Designing a nanobody against an ASCH domain-containing protein

The target was an ASCH domain-containing protein from Alphaproteobacteria, possibly a single domain of it: MTVPPAATPCRALSIKQPWAHHIVCGRKDVENRSWNTAYRGTLLVHAARSTAEDPDLIRRLDLPLGGIVGAVDVVECVTDHPSPWFFGPIGWVLANPRPLPFTLCRGRLGLFTPDLTARQWETIAVALTAGAGAS

The starting nanobody, numbered sequentially rather than by an antibody scheme, was: QVQLQESGGGLVQPGGSLRLSCAASGSIGRIKNMGWYRQAPGKQREPVAISKSSGSTNYAEPVKGRFTISRDNAQNKVYLQMNSLKPEDTAVYYCWLSLVGTSRPSWGQGTQVTVSS

The two are predicted to dock like this:
Amino acid sequence: MTVPPAATPCRALSIKQPWAHHIVCGRKDVENRSWNTAYRGTLLVHAARSTAEDPDLIRRLDLPLGGIVGAVDVVECVTDHPSPWFFGPIGWVLANPRPLPFTLCRGRLGLFTPDLTARQWETIAVALTAGAGAS
Amino acid sequence: QVQLQESGGGLVQPGGSLRLSCAASGSIGRIKNMGWYRQAPGKQREPVAISKSSGSTNYAEPVKGRFTISRDNAQNKVYLQMNSLKPEDTAVYYCWLSLVGTSRPSWGQGTQVTVSS
């Protein structure tokens, strides 16, 4: 058995609400992008700051903005998928959705490594370990 | 290379209808999937509908029941029938397609749809 000294940073993707919420709660199992990625495994879901998509729903559900809200696993990237959430052209197939403690951070375009403190990464790592046992 | 040209956009009152067309031309191989995206002022592009080569379709939640995608494989065209239009449907609408054996989609130049009273 090996116990890593600290969590290895995960990549994140910035996603507008309410779609970030739908991903974390397991309703939305495909993220549509115009670009492919070789990235697999744990993806942190970053909720963008914009409320433009559905300001009333975001307000009514008090959806978090401008930070990490959960995680999924990127299983594969496909050009076709039976999910009602697949619109293409590229579908990122997502699995194992789980909420994480909200962690305020700036988002960036594309895949990025969040600029977090060591303490924030430790909180995320603990939550990911607990979520992995629950899944 | 495939070129896509959208048409059928315009100004319409709320509750009205428009039918968008997208014609594919050029070196067209076998078309796999065809779809529509839209981009409202100040927003990112978002999906609207997809028509898959299997014949199945998917619709974004805001347009379900109001919009219908269809395709004419013989003429390499895709259509978007937009009924019960709302001001929030105002956007530039882009068609796209993918070919069998490729992963890079082709995109049209877009057509403006404006819904206002």

All structures and binding effects here were predicted by computer, and none was measured in an experiment.

We began with p.Lys52Trp/p.Asn58Tyr/p.Pro105Lys, and predicted binding was greatly reduced. In the starting binder, Lys52 of CDR2 had formed a salt bridge with target Asp80, Asn58 had hydrogen-bonded to the backbone of target Ser83 and Phe86, and Pro105 of CDR3 had rested on target Pro89. The variant could not be placed reliably, so no one swap could be blamed. The starting design remained the parent sequence, the best so far and the basis for the next swaps.

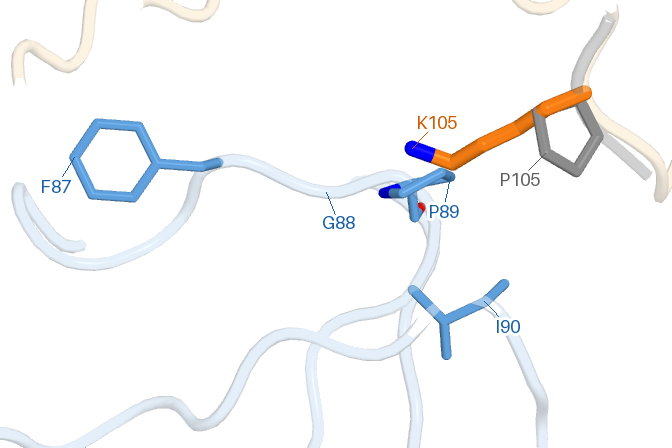
The p.Pro105Lys swap, overlaid on the earlier pose near target Phe87 to Ile90, with the old side chain gray, the new one orange and the target's residues blue. Dashes in these pictures mark polar contacts in a single prediction; the text follows the consensus of the predictions, so the two can differ.

With p.Trp96Asn alone, the modelled interaction got much weaker. The binder's CDR3 tryptophan had lain against target Gly88 and Pro89, and without it no trustworthy pose emerged. A broad ring suits the flat surface of glycine and proline, which a small polar amide probably could not cover. Trp96 stayed.

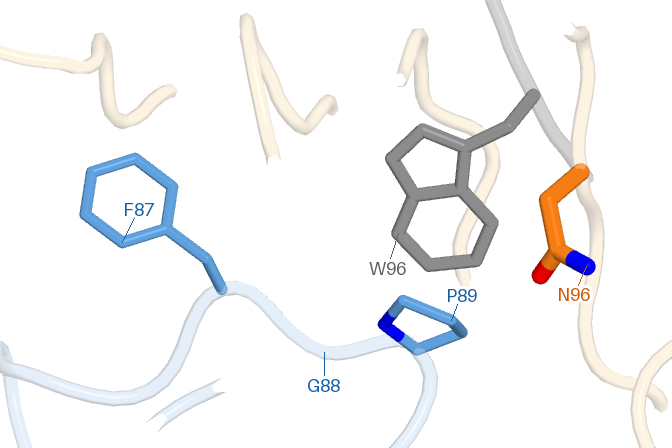
The p.Trp96Asn swap beside target Phe87, Gly88 and Pro89.

In CDR1, p.Lys32Gln was predicted to strengthen binding. The lysine had hydrogen-bonded to target Thr79, whereas the glutamine leaned against target Asp80. Binder Trp107 also gained contact with target Ser34, while binder Asn58 lost its bond to target Ser83. A neutral amide may have suited this polar edge, although the contacts gave no clear reason. This design became the parent sequence.

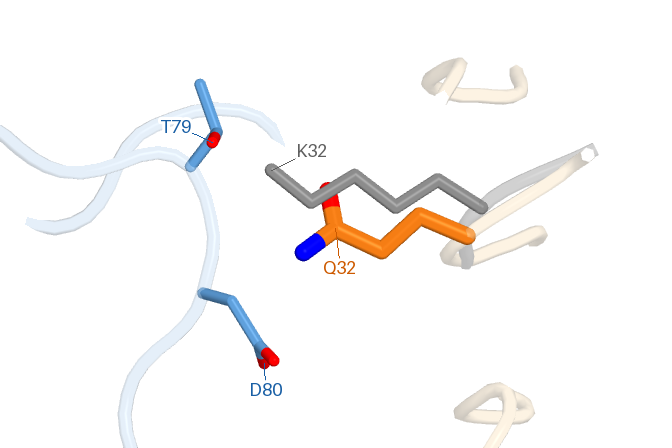
The p.Lys32Gln swap with target Thr79 and Asp80.

The CDR2 design p.Lys52Tyr/p.Asn58Tyr/p.Tyr59Trp was expected to hurt badly. Binder Tyr59 had only grazed target Phe87, but Lys52 had paired with target Asp80 and Asn58 had bonded to the target backbone. As in the first design, aromatic rings replaced both polar residues and no dependable pose remained. Lost charge pairing or crowding could have been responsible, and the design was dropped.

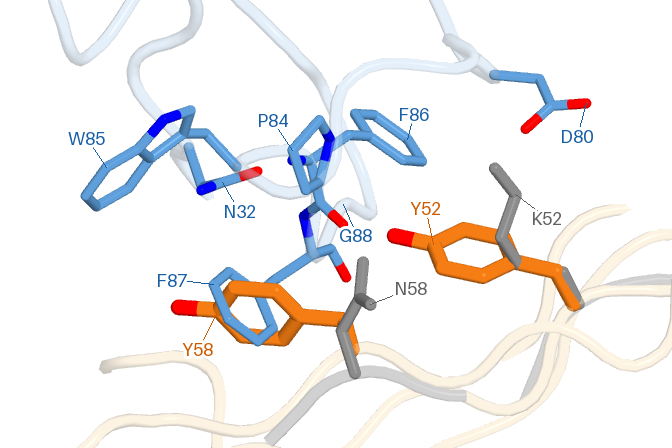
The p.Lys52Tyr/p.Asn58Tyr swaps overlaid on the earlier pose, near target Asp80 and Pro84 to Gly88.

Predicted binding was reduced by p.Ile50Phe/p.Trp96Tyr/p.Ser103Thr. In CDR2, Phe50 met target Phe86 and Phe87 just as isoleucine had. Binder Tyr96 kept target Pro89 and hydrogen-bonded to the backbone of target Phe87, but no longer covered Gly88 beside them. Binder Thr103, like serine, stayed at the fringe. The smaller ring at 96 was a plausible but unproven cause, and none of these swaps was kept.

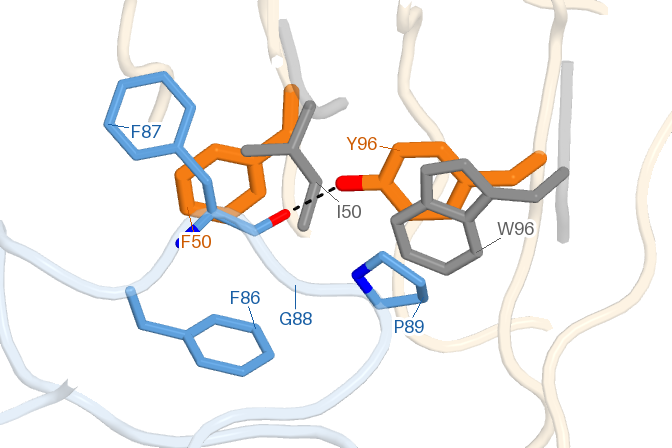
The p.Ile50Phe/p.Trp96Tyr swaps against target Phe86 to Pro89.

Next, p.Asn33Trp/p.Tyr59Lys was predicted to weaken binding severely. Asn33 in the binder's CDR1 had hydrogen-bonded to target Asp80 and the backbone of target Thr79, while Tyr59 contributed little contact. The variant had no reliable placement. Replacing a compact, well-paired amide with a bulky ring seemed the likelier problem, and the parent sequence stood.

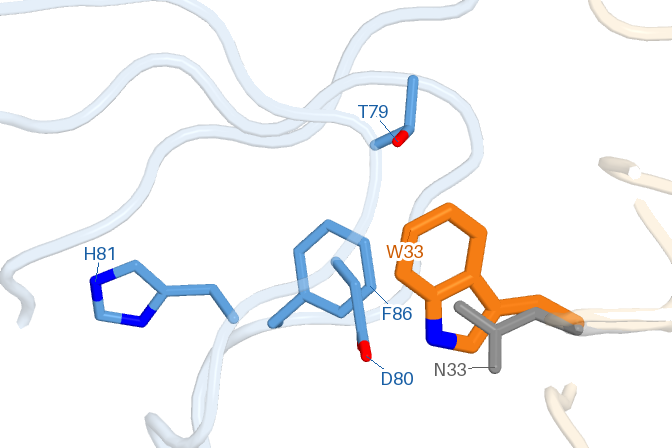
The p.Asn33Trp swap overlaid on the earlier pose, near target Thr79, Asp80, His81 and Phe86.

The modelled interaction got stronger with p.Tyr59Leu/p.Ser103Arg. Binder Leu59 still only brushed target Phe87, and Arg103 in CDR3 skimmed target Asn36 and Cys77 as well as the Thr79 and Ile90 that serine had neared. Binder Asn58 and Ala60 gained packing on target Pro84 and Phe87 respectively, although the Lys52 salt bridge was lost. The benefit may have been indirect, and both swaps entered the parent sequence.

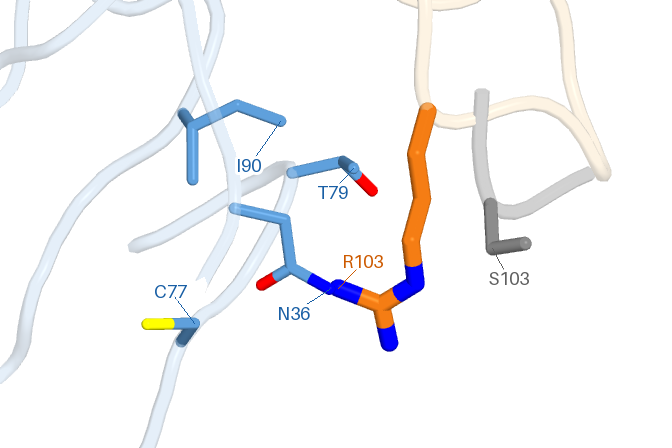
The p.Ser103Arg swap with target Asn36, Cys77, Thr79 and Ile90.

For p.Asn33Leu/p.Asn58Thr/p.Leu59Asp, predicted binding was sharply reduced. The binder's asparagines had hydrogen-bonded to the target, Asn33 at Thr79 and Asp80, and Asn58 at Ser83 and Phe86. A leucine side chain cannot make such bonds, threonine has less reach, and aspartate brought charge near target Phe87. Any of these could have mattered, but no credible pose was available to tell. The design was discarded.

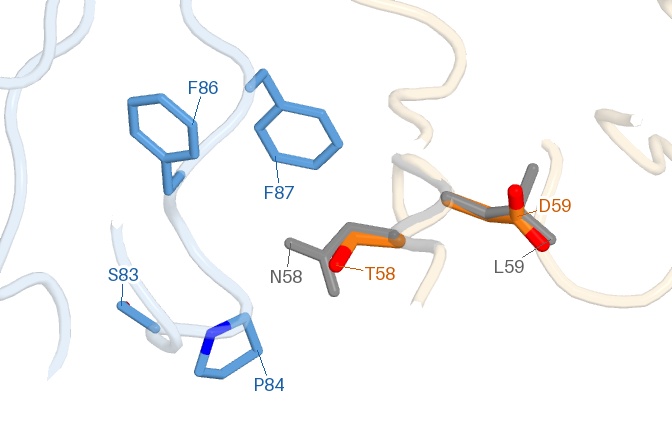
The p.Asn58Thr/p.Leu59Asp swaps overlaid on the earlier pose, near target Ser83, Pro84, Phe86 and Phe87.

The combination p.Gln32His/p.Trp96Ile/p.Arg103Ile was expected to hurt. The binder settled into a different pose. Its Gln32 had by now been hydrogen-bonding to target Thr79, but His32 lay on target Pro89. Binder Ile96 met target Phe87 instead of Gly88 and Pro89, and Ile103 met target Ser34. This fitted the idea that Trp96 anchored the original arrangement, without isolating it, and the parent sequence was retained.

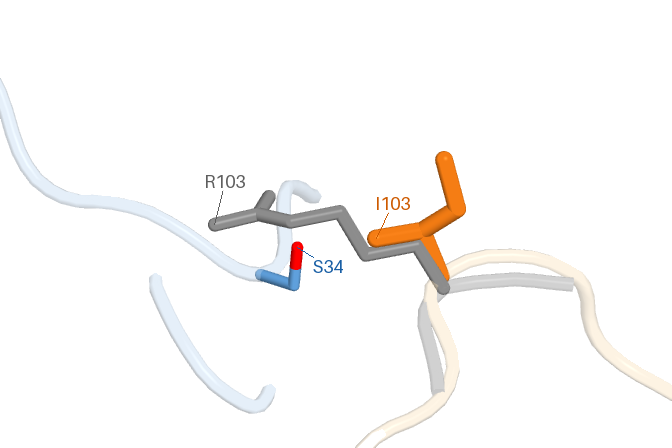
The p.Arg103Ile swap beside target Ser34, with the old binder laid onto the new pose.

Shortening a side chain with p.Gln32Asn was predicted to weaken binding. The binder's glutamine had both packed against target Thr79 and hydrogen-bonded to it, whereas asparagine made only glancing contact. Because the two carry the same amide, the difference probably lay in reach. Gln32 was kept.

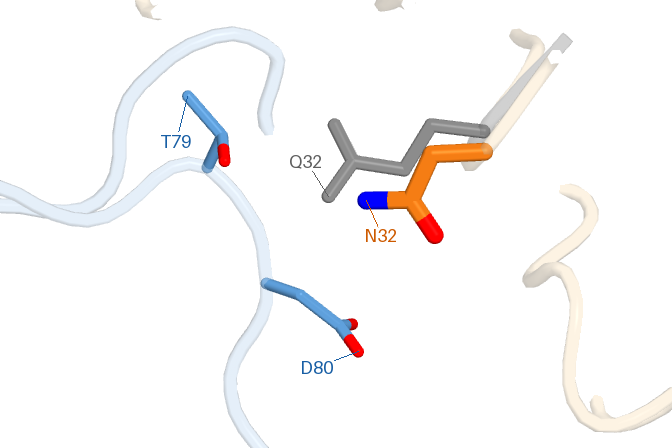
The p.Gln32Asn swap near target Thr79 and Asp80.

With p.Ile50Trp, the modelled interaction got far weaker. The binder's isoleucine had sat against target Phe86 and Phe87, and the tryptophan variant could not be positioned with confidence. An aromatic partner might look attractive for phenylalanines, but this large, rigid ring was probably hard to accommodate. The swap was set aside.

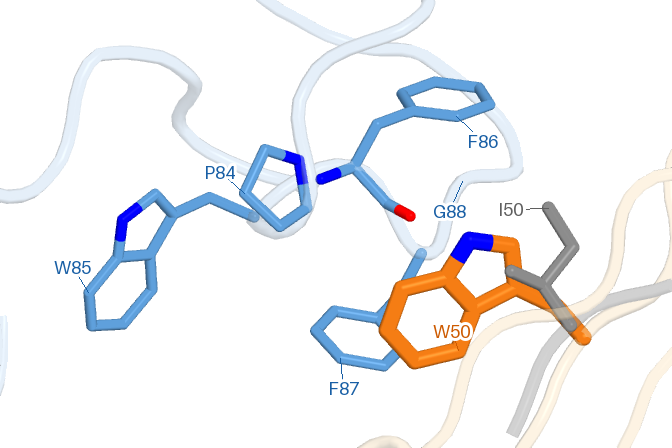
The p.Ile50Trp swap overlaid on the earlier pose, beside target Pro84 to Gly88.

After the charge reversal p.Arg103Asp, predicted binding was essentially unchanged. The binder's arginine had only skirted the target, and aspartate formed a hydrogen bond to target Asn36. At an exposed rim, such a bond may do little more than replace one to water. The parent sequence kept Arg103.

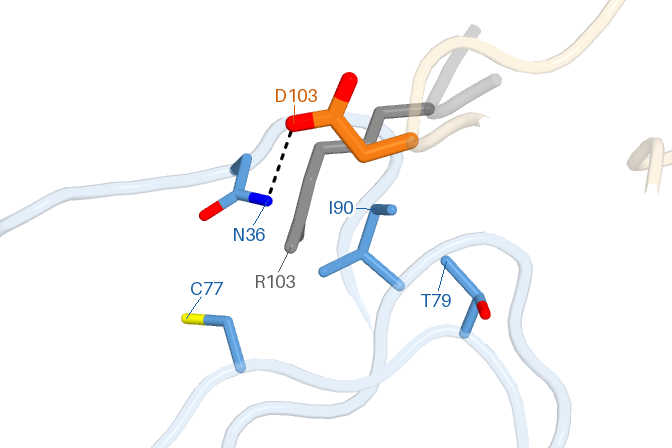
The p.Arg103Asp swap among target Asn36, Cys77, Thr79 and Ile90.

Predicted binding was improved by p.Ile50Met/p.Asn58Arg/p.Ser98Thr. Binder Met50 kept the contact with target Phe86 and Phe87. Binder Arg58 lay against that same Phe87, without asparagine's backbone bonds in this model. In CDR3, Thr98 reached target Thr79, where serine had made no lasting contact, perhaps through its extra methyl group. Binder Lys52 also regained its salt bridge to target Asp80, and the backbone of binder Arg103 bonded to target Asn36. The credit could not be divided here, and all three swaps were carried forward.

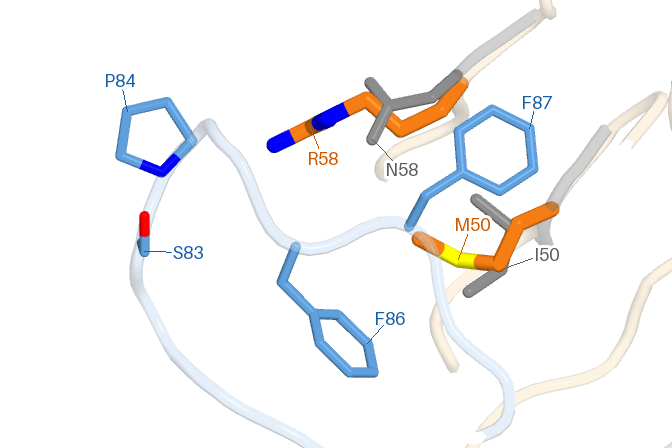
The p.Ile50Met/p.Asn58Arg swaps near target Ser83, Pro84, Phe86 and Phe87, with the old binder laid onto the new pose.

Another CDR3 charge reversal, p.Arg104Asp, was expected to help. The binder's arginine had had no stable partner on the target, and aspartate only came close to target Asn36. So little contact did not explain the gain, though a change in loop shape or charge balance might have. Asp104 joined the parent sequence.

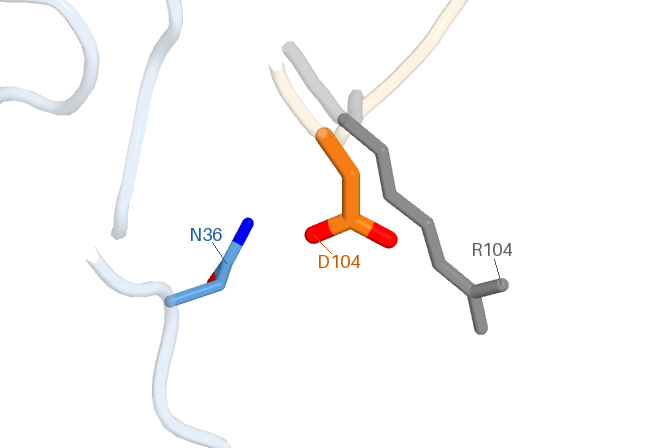
The p.Arg104Asp swap near target Asn36.

The pair p.Asn33Tyr/p.Leu59Met was predicted to weaken binding. Binder Tyr33 still hydrogen-bonded to target Asp80 and added packing there and on target Phe86, but gave up the backbone bond to target Thr79. Binder Gln32 also left Thr79, and Met50 lost target Phe86, while Met59 remained as marginal as leucine. New bonds appeared, including a salt bridge from binder Glu46 to target Lys16, but apparently did not compensate. Neither swap was adopted.

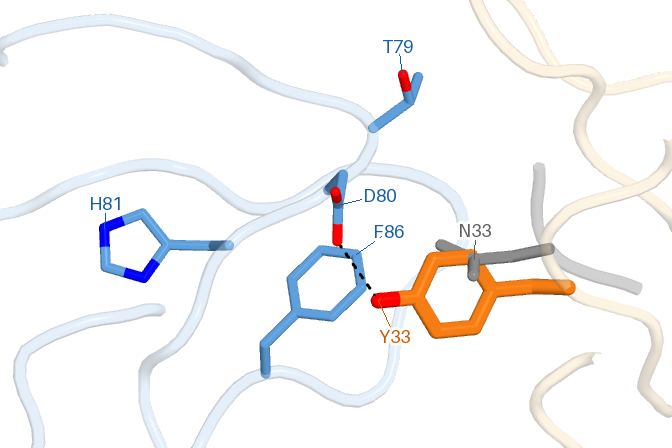
The p.Asn33Tyr swap with target Thr79, Asp80, His81 and Phe86.

With p.Met50Arg, predicted binding was about the same. Methionine had packed against target Phe86 and Phe87, and the binder's new arginine kept the Phe87 packing while hydrogen-bonding to the backbone of both. A long, flexible side chain could apparently trade some hydrophobic contact for polar bonds. Met50 stayed in the parent sequence.

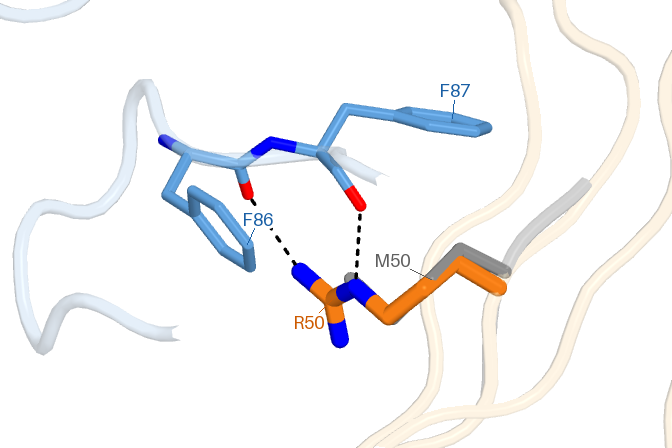
The p.Met50Arg swap against target Phe86 and Phe87.

The modelled interaction got weaker with p.Met50Trp/p.Leu59Phe/p.Pro105Leu. This time binder Trp50 found a place, leaving target Phe86 to lie on Phe87 and Gly88 and bond to the Gly88 backbone. Binder Tyr37 lost its own bond to that backbone, and binder Pro47 lost target Phe87, suggesting that the ring had displaced them. Binder Phe59 made no lasting contact, while Leu105 added target Ser34 to proline's partners, Pro89 and Ile90. The individual effects remained uncertain, and the design was not kept.

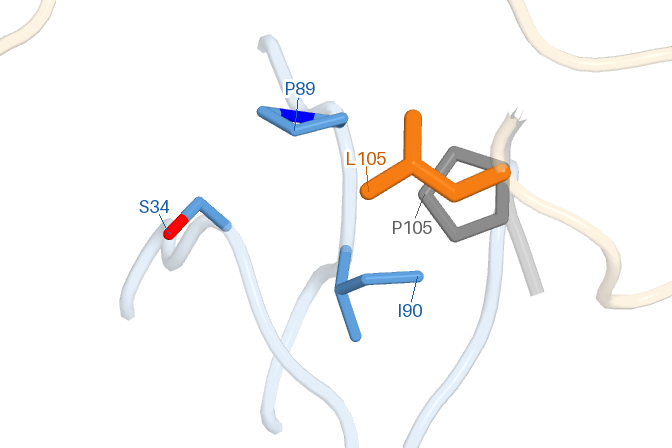
The p.Pro105Leu swap beside target Ser34, Pro89 and Ile90.

The reversion p.Met50Ile was expected to hurt. Both binder side chains packed against target Phe86 and Phe87, and binder Arg58 even gained contact with target Pro84, so the contacts did not account for the loss. Unbranched methionine may simply have fitted the rings more comfortably. This single swap showed that the predictions preferred Met50 to isoleucine in this background, and it was retained.

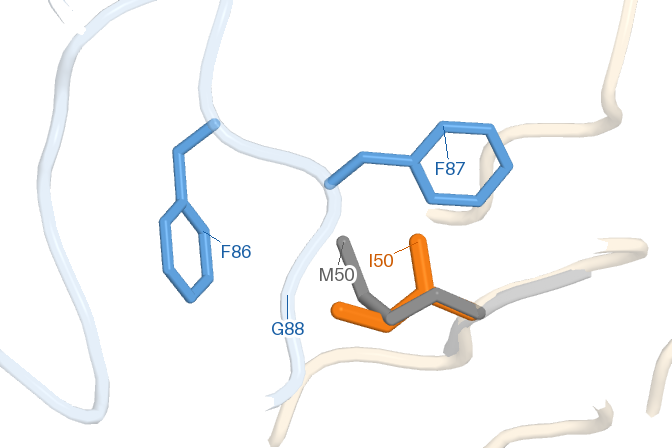
The p.Met50Ile swap next to target Phe86, Phe87 and Gly88.

The best design overall was therefore the one that introduced Asp104, which also carried Gln32, Met50, Arg58, Leu59, Thr98 and Arg103. Its predicted binding was greatly improved over the start, and its interface was modelled with confidence.

Its sequence was: QVQLQESGGGLVQPGGSLRLSCAASGSIGRIQNMGWYRQAPGKQREPVAMSKSSGSTRLAEPVKGRFTISRDNAQNKVYLQMNSLKPEDTAVYYCWLTLVGTRDPSWGQGTQVTVSS

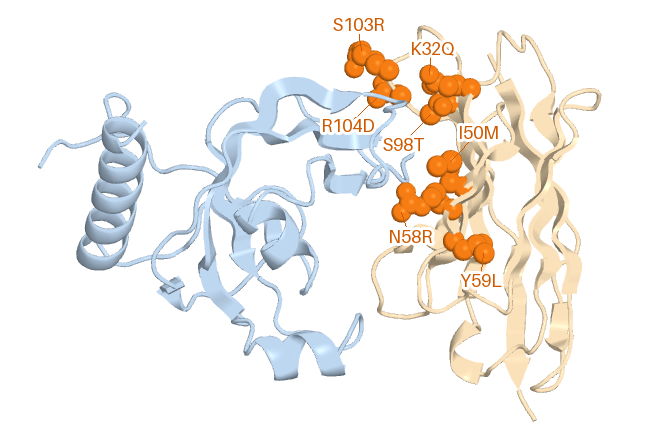
The whole final complex, with the target pale blue, the binder pale orange and the side chains that differ from the start as orange spheres.

So what did this target want? The predictions favored close coverage of its loop from Phe86 to Pro89. That meant a broad ring at binder position 96, where tryptophan lay on target Gly88 and Pro89, supported by binder Pro105 and framework Tyr37 and Trp107. Against target Phe86 and Phe87, they favored a long, flexible side chain at binder position 50, either methionine or arginine. Binder Arg58 also lay on Phe87 and, in the final model, hydrogen-bonded to the backbone of target Pro84 and Phe86.

Around target Thr79 and Asp80, the predictions favored polar partners of the proper length: glutamine at binder position 32, asparagine at 33 and a positive lysine at 52, with Thr98 packing alongside. At the rim, binder position 103 accepted either charge, and 104 did better with aspartate than arginine.

The predictions argued against shrinking binder Trp96, shortening Gln32 or placing tryptophan at 50. Designs with aromatic rings at binder positions 33, 52 or 58 also fared worse, although those swaps were only ever tried alongside others.